Nanobody design against the reductase component of p-hydroxyphenylacetate 3-hydroxylase

The surface covered by this nanobody is a patchwork of helices, strands and loops, where alanines and prolines lie among arginines and tyrosines. It belongs to the reductase component of p-hydroxyphenylacetate 3-hydroxylase from Burkholderiaceae. Every structure and binding effect here is a computed, presumably sensible guess, and none has been measured.

Target sequence: MMLFEEASVNATFDASHFRHALGRFATGVTIVTTTTPDGTPIGLTANSFNSVSLSPPLVLWSINKRSRSLEVFETSGRFAINVLCADQMPLAARFASPVPDRFEGVQWRSGRGGMPLFDGCVAWFECNLTFKYEGGDHFIFVGEVVDLHHCDRVPLLYAAGAYGVPTPHPDLAIG

Starting nanobody: EVQLVESGGGLVQAGGSLRLSCVASGISFYGEVMAWYRQPPGNERDWVATIDATVQLYADSVKGRFTVSRDNAKNTLYLQMNSLEPEDTATYYCWDNEFQIWGQGTLVTVSS

Numbering runs sequentially along each chain and follows no antibody scheme. At the start, the binder's CDR1 loop meets the target helix bearing S16, R19 and H20, CDR2 covers target A93 and Y163, and CDR3 reaches target R19 and R66. The binder's framework residues Y37 and W47 rest on the target loop around P98. Each design is made from, and compared with, the best so far, called the current lead.

1. With D52S, the binder is predicted to end up binding far worse. In CDR2, D52 lies against target A93 and Y163 and hydrogen bonds to the tyrosine. Serine is shorter and uncharged, so it may be a poor substitute for that carboxylate. The variant cannot be placed reliably on the target, however, so its contacts are unknown. The starting design remains the current lead.

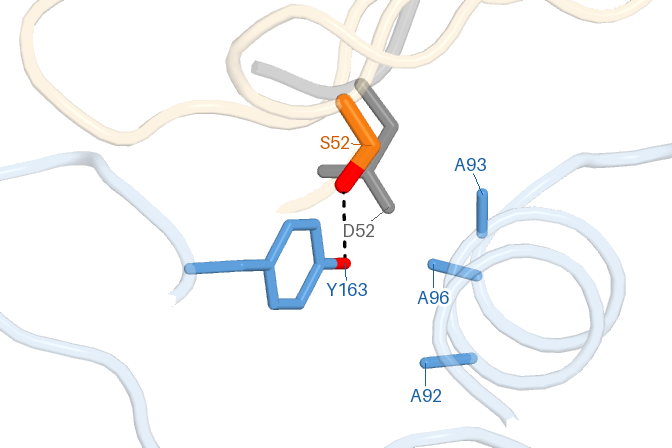
Binder swap D52S, with the old side chain in gray, the new one in orange, and target A92, A93, A96 and Y163 in blue. The close-ups each come from a single predicted structure, whose polar contacts are dashed; a bond that most other predictions lack is treated as absent in the text.

2. Variant T54Q behaves as an improved binder in the prediction. T54, in CDR2, has no lasting contact with the target, whereas the longer glutamine reaches target A162 and Y163 and hydrogen bonds to the Y163 backbone. This new attachment appears to outweigh the loss of binder V33's contact with target A96, and of binder A35's and W95's with target P98. T54Q is carried forward.

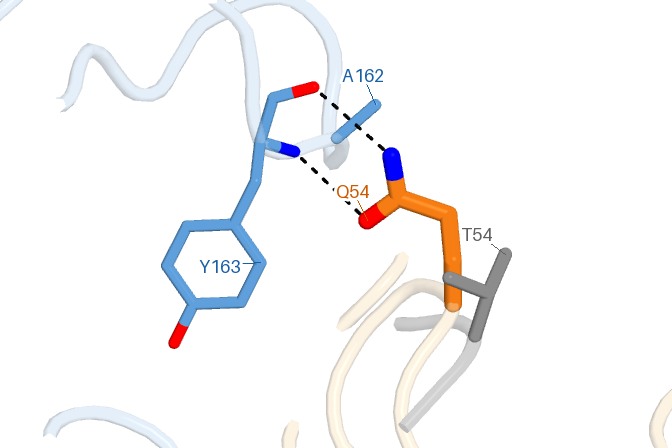
Binder swap T54Q beside target A162 and Y163.

3. Under A53G, the interface is expected to become weaker. The methyl group of A53, in CDR2, rests on target Y163, while glycine only grazes target G161. Binder V33 and A35 regain their contacts, but these apparently cannot repay the lost packing or, perhaps, the added flexibility of the loop. Alanine stays.

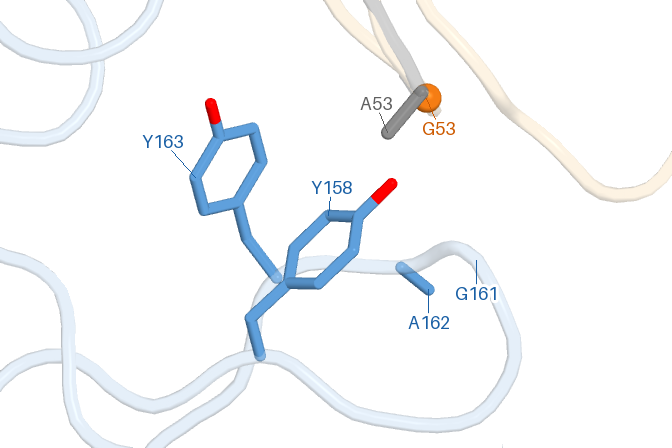
Binder swap A53G with target Y158, G161, A162 and Y163.

4. In silico, S28T/L57F should lower affinity sharply. In CDR1, T28 keeps serine's backbone hydrogen bond to target S16, adds one to R19 and touches H20. In CDR2, F57 extends leucine's contacts with target A93 and R94 to P90. Other contacts appear too, although binder W47 leaves target P98. These changes, mostly gains, do not explain the drop, and neither swap can be blamed alone. Both are discarded.

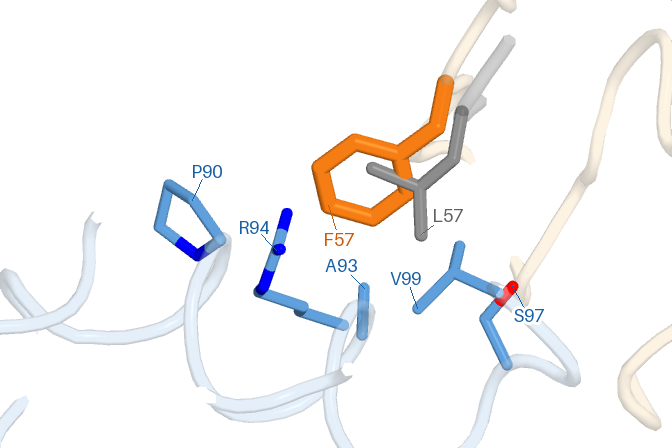
Binder swap L57F with target P90, A93, R94, S97 and V99.

5. With the current lead as the baseline, D52T greatly lowers predicted affinity. Threonine still touches target A93 but gives up both the packing and the hydrogen bond with target Y163, and binder V55 also loses that tyrosine. Contacts regained around target A96 and P98 do not compensate. Together with the serine result, this suggests that a short hydroxyl side chain cannot replace the carboxylate, so D52 stays.

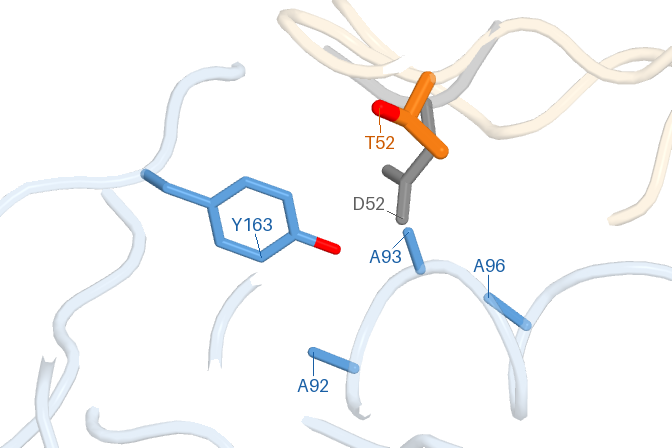
Binder swap D52T with target A92, A93, A96 and Y163.

6. Following Y30L, the nanobody is expected to bind less tightly. The ring of Y30, in CDR1, lies across target R19, H20 and G161, while leucine offers only a backbone hydrogen bond to R19. Binder F29 and E32 pick up contacts, and V55 loses target Y163. The branched aliphatic side chain seems unable to settle on this partly polar patch, and the swap is dropped.

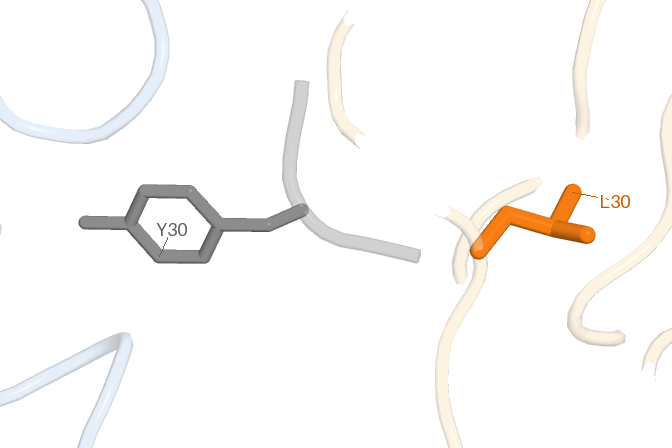
Binder swap Y30L, with the old binder overlaid on the new pose and no target residue near enough to draw.

7. As for D52R, the modelled binder ends up binding far worse. Arginine keeps a hydrogen bond to target Y163 and lies against A96, Y158 and Y163, so the contacts alone do not account for the loss. A plausible reading is that a long, positively charged side chain is costly to fit where an acid sat, even when it makes a hydrogen bond. The current lead is unchanged.

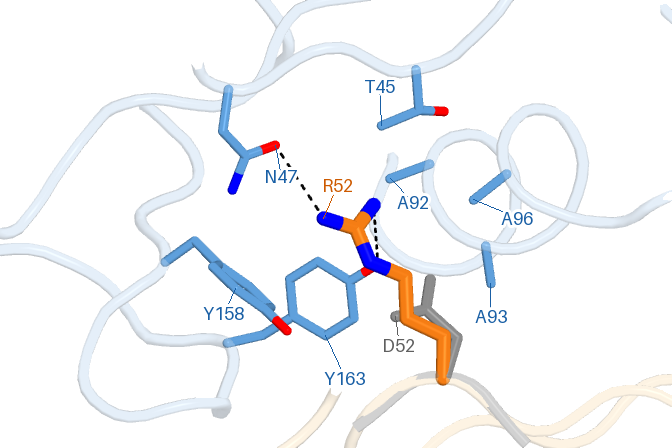
Binder swap D52R among target residues including A93, A96, Y158 and Y163.

8. Variant Y30F is computed to be roughly equivalent to the current lead. Phenylalanine preserves the ring's contacts with target R19, H20 and G161 and also touches G23 and A160. The tyrosine hydroxyl therefore looks dispensable, and covering the patch, which leucine fails to do, seems to matter more. With no clear gain, Y30 is retained.

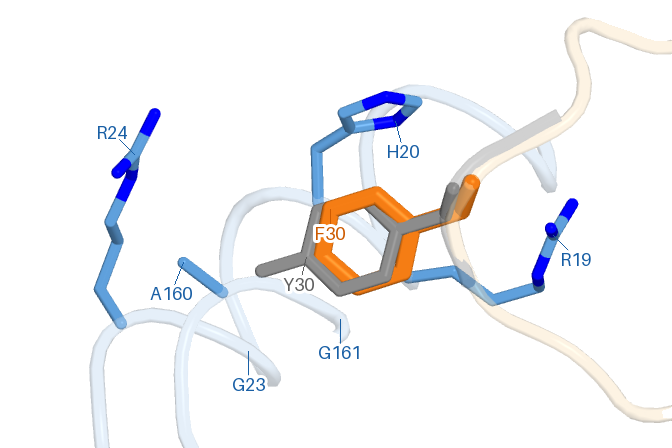
Binder swap Y30F with target R19, H20, G23, A160 and G161.

9. Under Q100Y, the interface is predicted to become stronger. In CDR3, Q100 leans on target R66. Tyrosine keeps that contact, reaches target N64 and adds a backbone hydrogen bond to R66, while binder V33 returns to target A96. An aromatic ring offers a broad face to an arginine, which may explain the gain. Q100Y joins T54Q in the current lead.

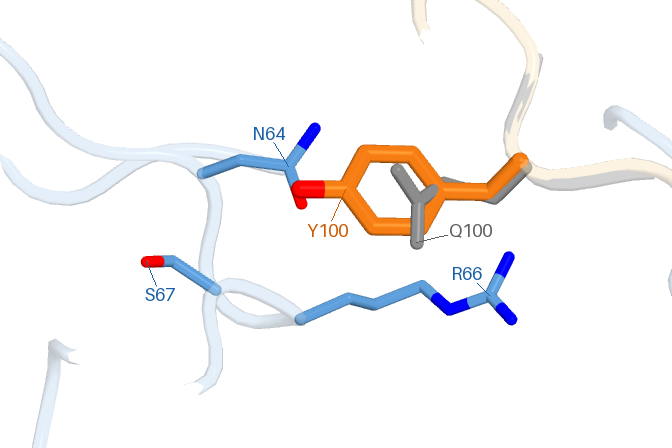
Binder swap Q100Y with target N64, R66 and S67.

10. By computation, A35W should lower affinity. A35, at the end of CDR1, only brushes target P98. Tryptophan presses against target S97 and P98 and hydrogen bonds to the A96 backbone, and binder G31 and E32 gain polar contacts. Binder V55 loses target Y163, however, so the bulky ring may disturb the seating of CDR2, though the contacts give no firm explanation. A35 stays.

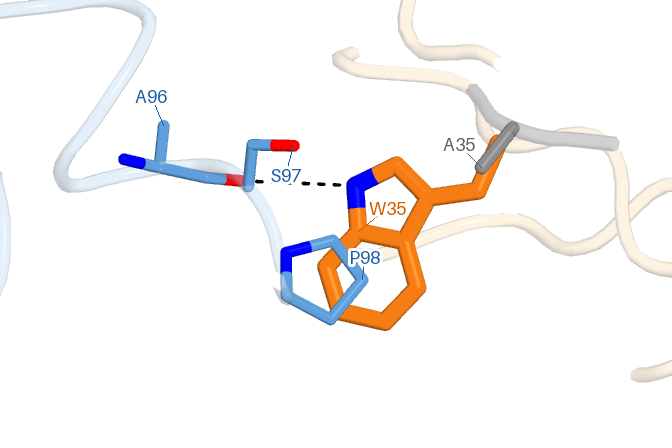
Binder swap A35W with target A96, S97 and P98.

11. Relative to the current lead, V33A/D52E raises predicted affinity. E52 keeps aspartate's contacts, including the hydrogen bond to target Y163, and also reaches target A96. In CDR1, V33 had rested on that alanine, and the smaller A33 only skims it and target S97. Binder Y30 gains target Y158 and binder N97 bonds to the target A96 backbone, while binder W47 leaves target P98. Alanine may make room for the longer acid, but neither swap is tested alone. Both are carried forward.

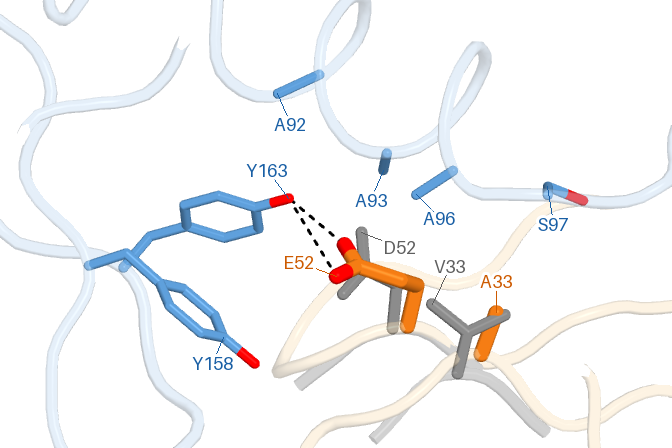
Binder swaps V33A/D52E with target A93, A96, S97, Y158 and Y163.

12. Following Y30Q, the nanobody is expected to bind about as tightly as the current lead. Y30 now spans target R19, H20, G23, Y158, A160 and G161, with a hydrogen bond to the G161 backbone. Glutamine covers less but holds target R19, H20 and A160 and bonds to the R19 backbone. Although binder E98 loses its salt bridge to that arginine, a polar side chain that reaches the patch can apparently replace the ring. Y30 stays.

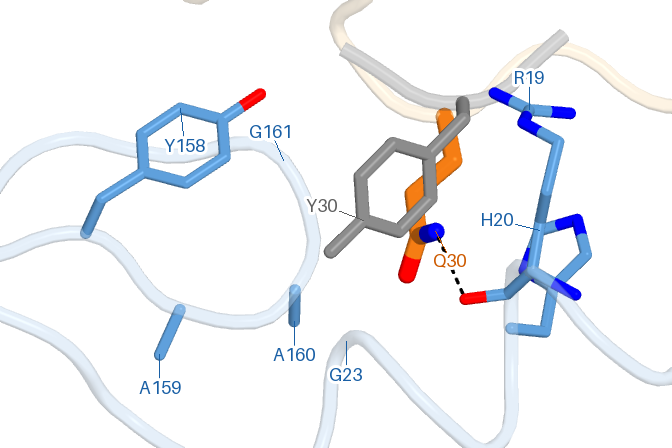
Binder swap Y30Q with target R19, H20, G23, Y158, A160 and G161.

13. With Y100Q, the binder ends up binding worse in the prediction. This reversal restores the starting glutamine and agrees with design 9. Here both side chains simply lie against target R66, so the contacts do not distinguish them, although the ring may meet the arginine more favorably. Tyrosine is kept.

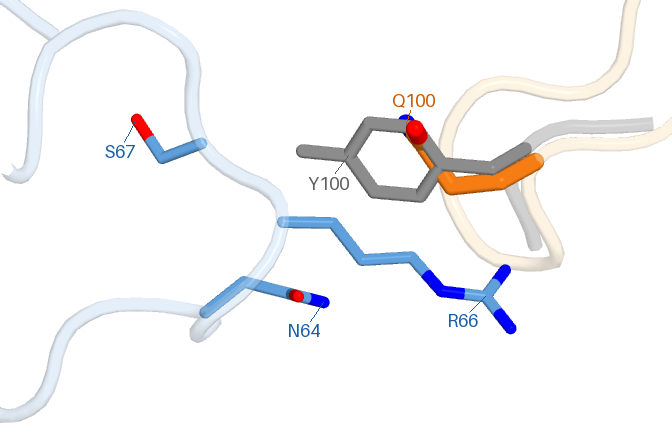
Binder swap Y100Q with target N64, R66 and S67.

14. Variant Y100V is modelled as a compromised binder. Valine still touches target R66, but binder N97 loses its hydrogen bond to the target A96 backbone. A small aliphatic group has neither an aromatic face nor a charge to offer arginine, which suggests that hydrophobicity alone is insufficient here. The swap is set aside.

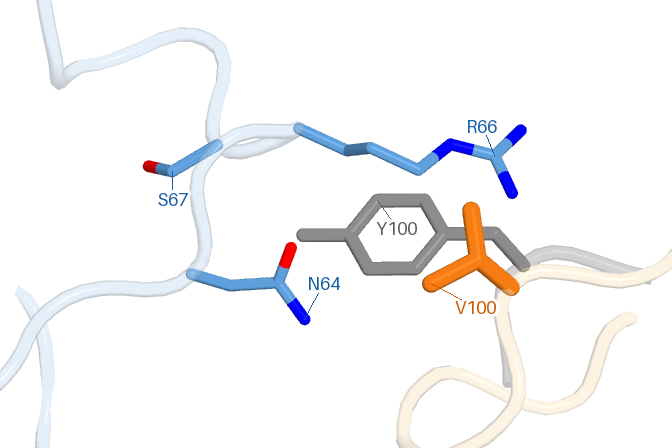
Binder swap Y100V with target N64, R66 and S67.

15. Under S28L/E98H, the computed interface becomes weaker. L28 keeps the backbone hydrogen bond to target S16 and adds packing there. In CDR3, H98 stays against target R19 but lacks glutamate's salt bridge, while binder F99 gains a backbone hydrogen bond to target R66. The missing charge pair is a possible cause, but the swaps are not separated, and design 12 loses the same bridge without a net penalty. Neither is kept.

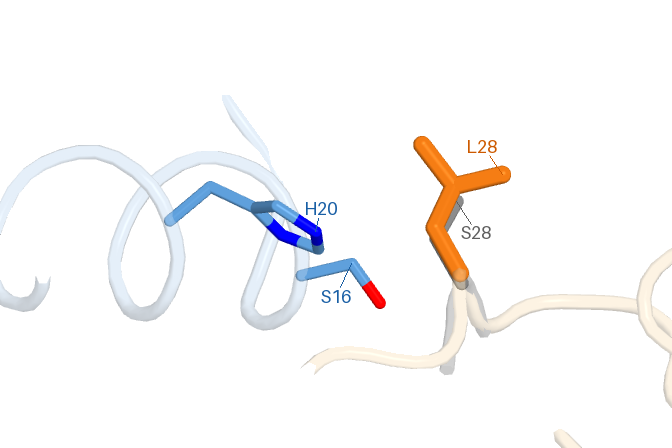
Binder swap S28L with target S16 and H20.

16. In silico, I27L should leave affinity about where it is. This CDR1 position lies at the rim of the interface, where isoleucine and leucine alike hardly reach target S16. Binder A35 gains contact with target P98, to no evident benefit. Exchanging similar side chains at such a marginal position plausibly changes little, and I27 stays.

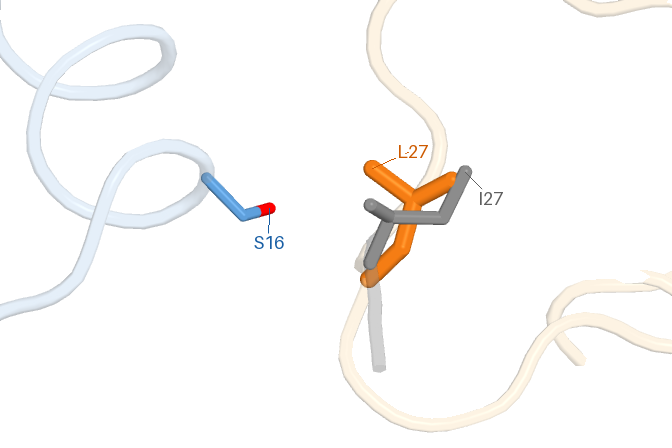
Binder swap I27L near target S16.

17. Against the current lead, Y100D keeps predicted affinity near baseline. Aspartate remains against target R66 and forms a salt bridge with it. Binder W95 gains target P98, while binder N97 loses its bond to target A96, as it does with valine. Charge pairing thus seems able to stand in for the ring where glutamine and valine cannot. It brings no clear advantage, so Y100 is retained.

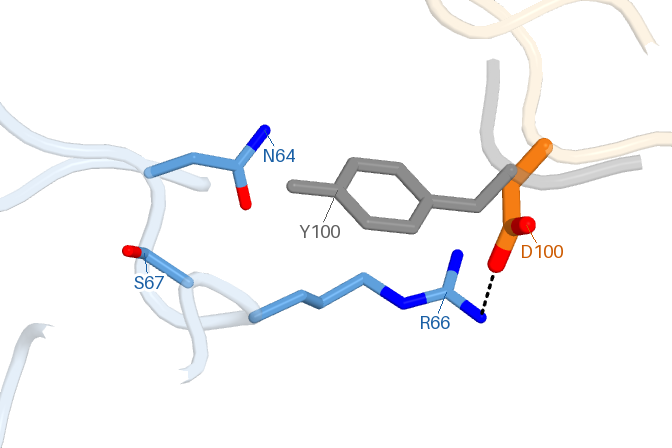
Binder swap Y100D with target N64, R66 and S67.

18. Following S28R, the nanobody is predicted to bind about as tightly as before. Arginine keeps the backbone hydrogen bond to target S16 and adds another to H20, against which it also rests. Every residue tried here preserves the bond to target S16, suggesting that this contact depends little on the side chain. S28 stays.

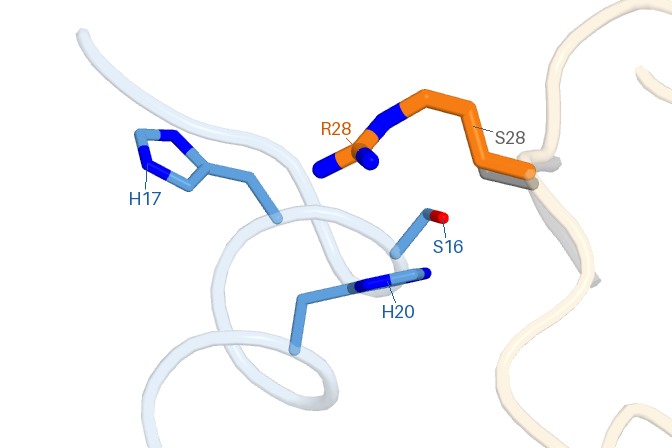
Binder swap S28R with target S16, H17 and H20.

The best design overall is design 11, which carries V33A/D52E/T54Q/Q100Y. It is predicted to bind far better than the starting nanobody, and its interface is modelled with confidence.

Final nanobody: EVQLVESGGGLVQAGGSLRLSCVASGISFYGEAMAWYRQPPGNERDWVATIEAQVQLYADSVKGRFTVSRDNAKNTLYLQMNSLEPEDTATYYCWDNEFYIWGQGTLVTVSS

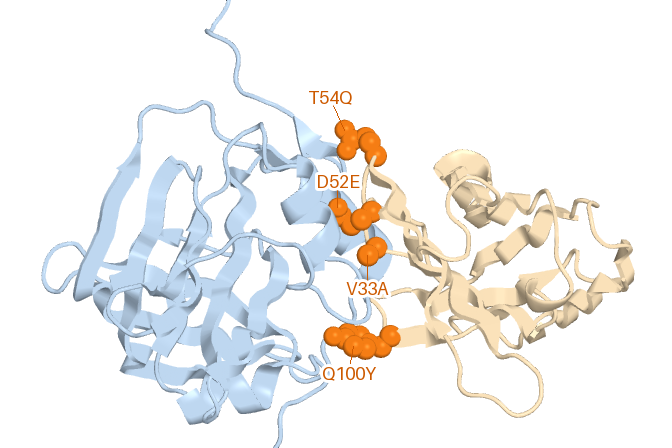
The whole final complex, with the target in pale blue, the binder in pale orange and the side chains that differ from the start as orange spheres.

The predictions favor a binder whose CDR2 gathers closely around target Y163. That means an acid at binder position 52 to hydrogen bond with the tyrosine, alanine at 53 to rest against it, and glutamine at 54 to reach its backbone, with V55 alongside. The best combination seen pairs glutamate at 52 with alanine at 33.

Elsewhere, binder position 30 should cover target R19 and H20, as tyrosine, phenylalanine and glutamine all do, and position 100 should offer target R66 a tyrosine ring or an aspartate's charge. The favored design also retains binder E98 against target R19, binder T50 against target S97, and binder Y37 and W47 on the target loop from P98 to P100, although none of these is tested alone.

The predictions disfavor serine, threonine or arginine at binder position 52 and the pair S28T/L57F most strongly. They also go against glycine at 53, leucine at 30, tryptophan at 35, glutamine or valine at 100, and the pair S28L/E98H. Several of these add contacts and still fare worse, so the size and charge of a side chain appear to be better guides on this target than how much it touches.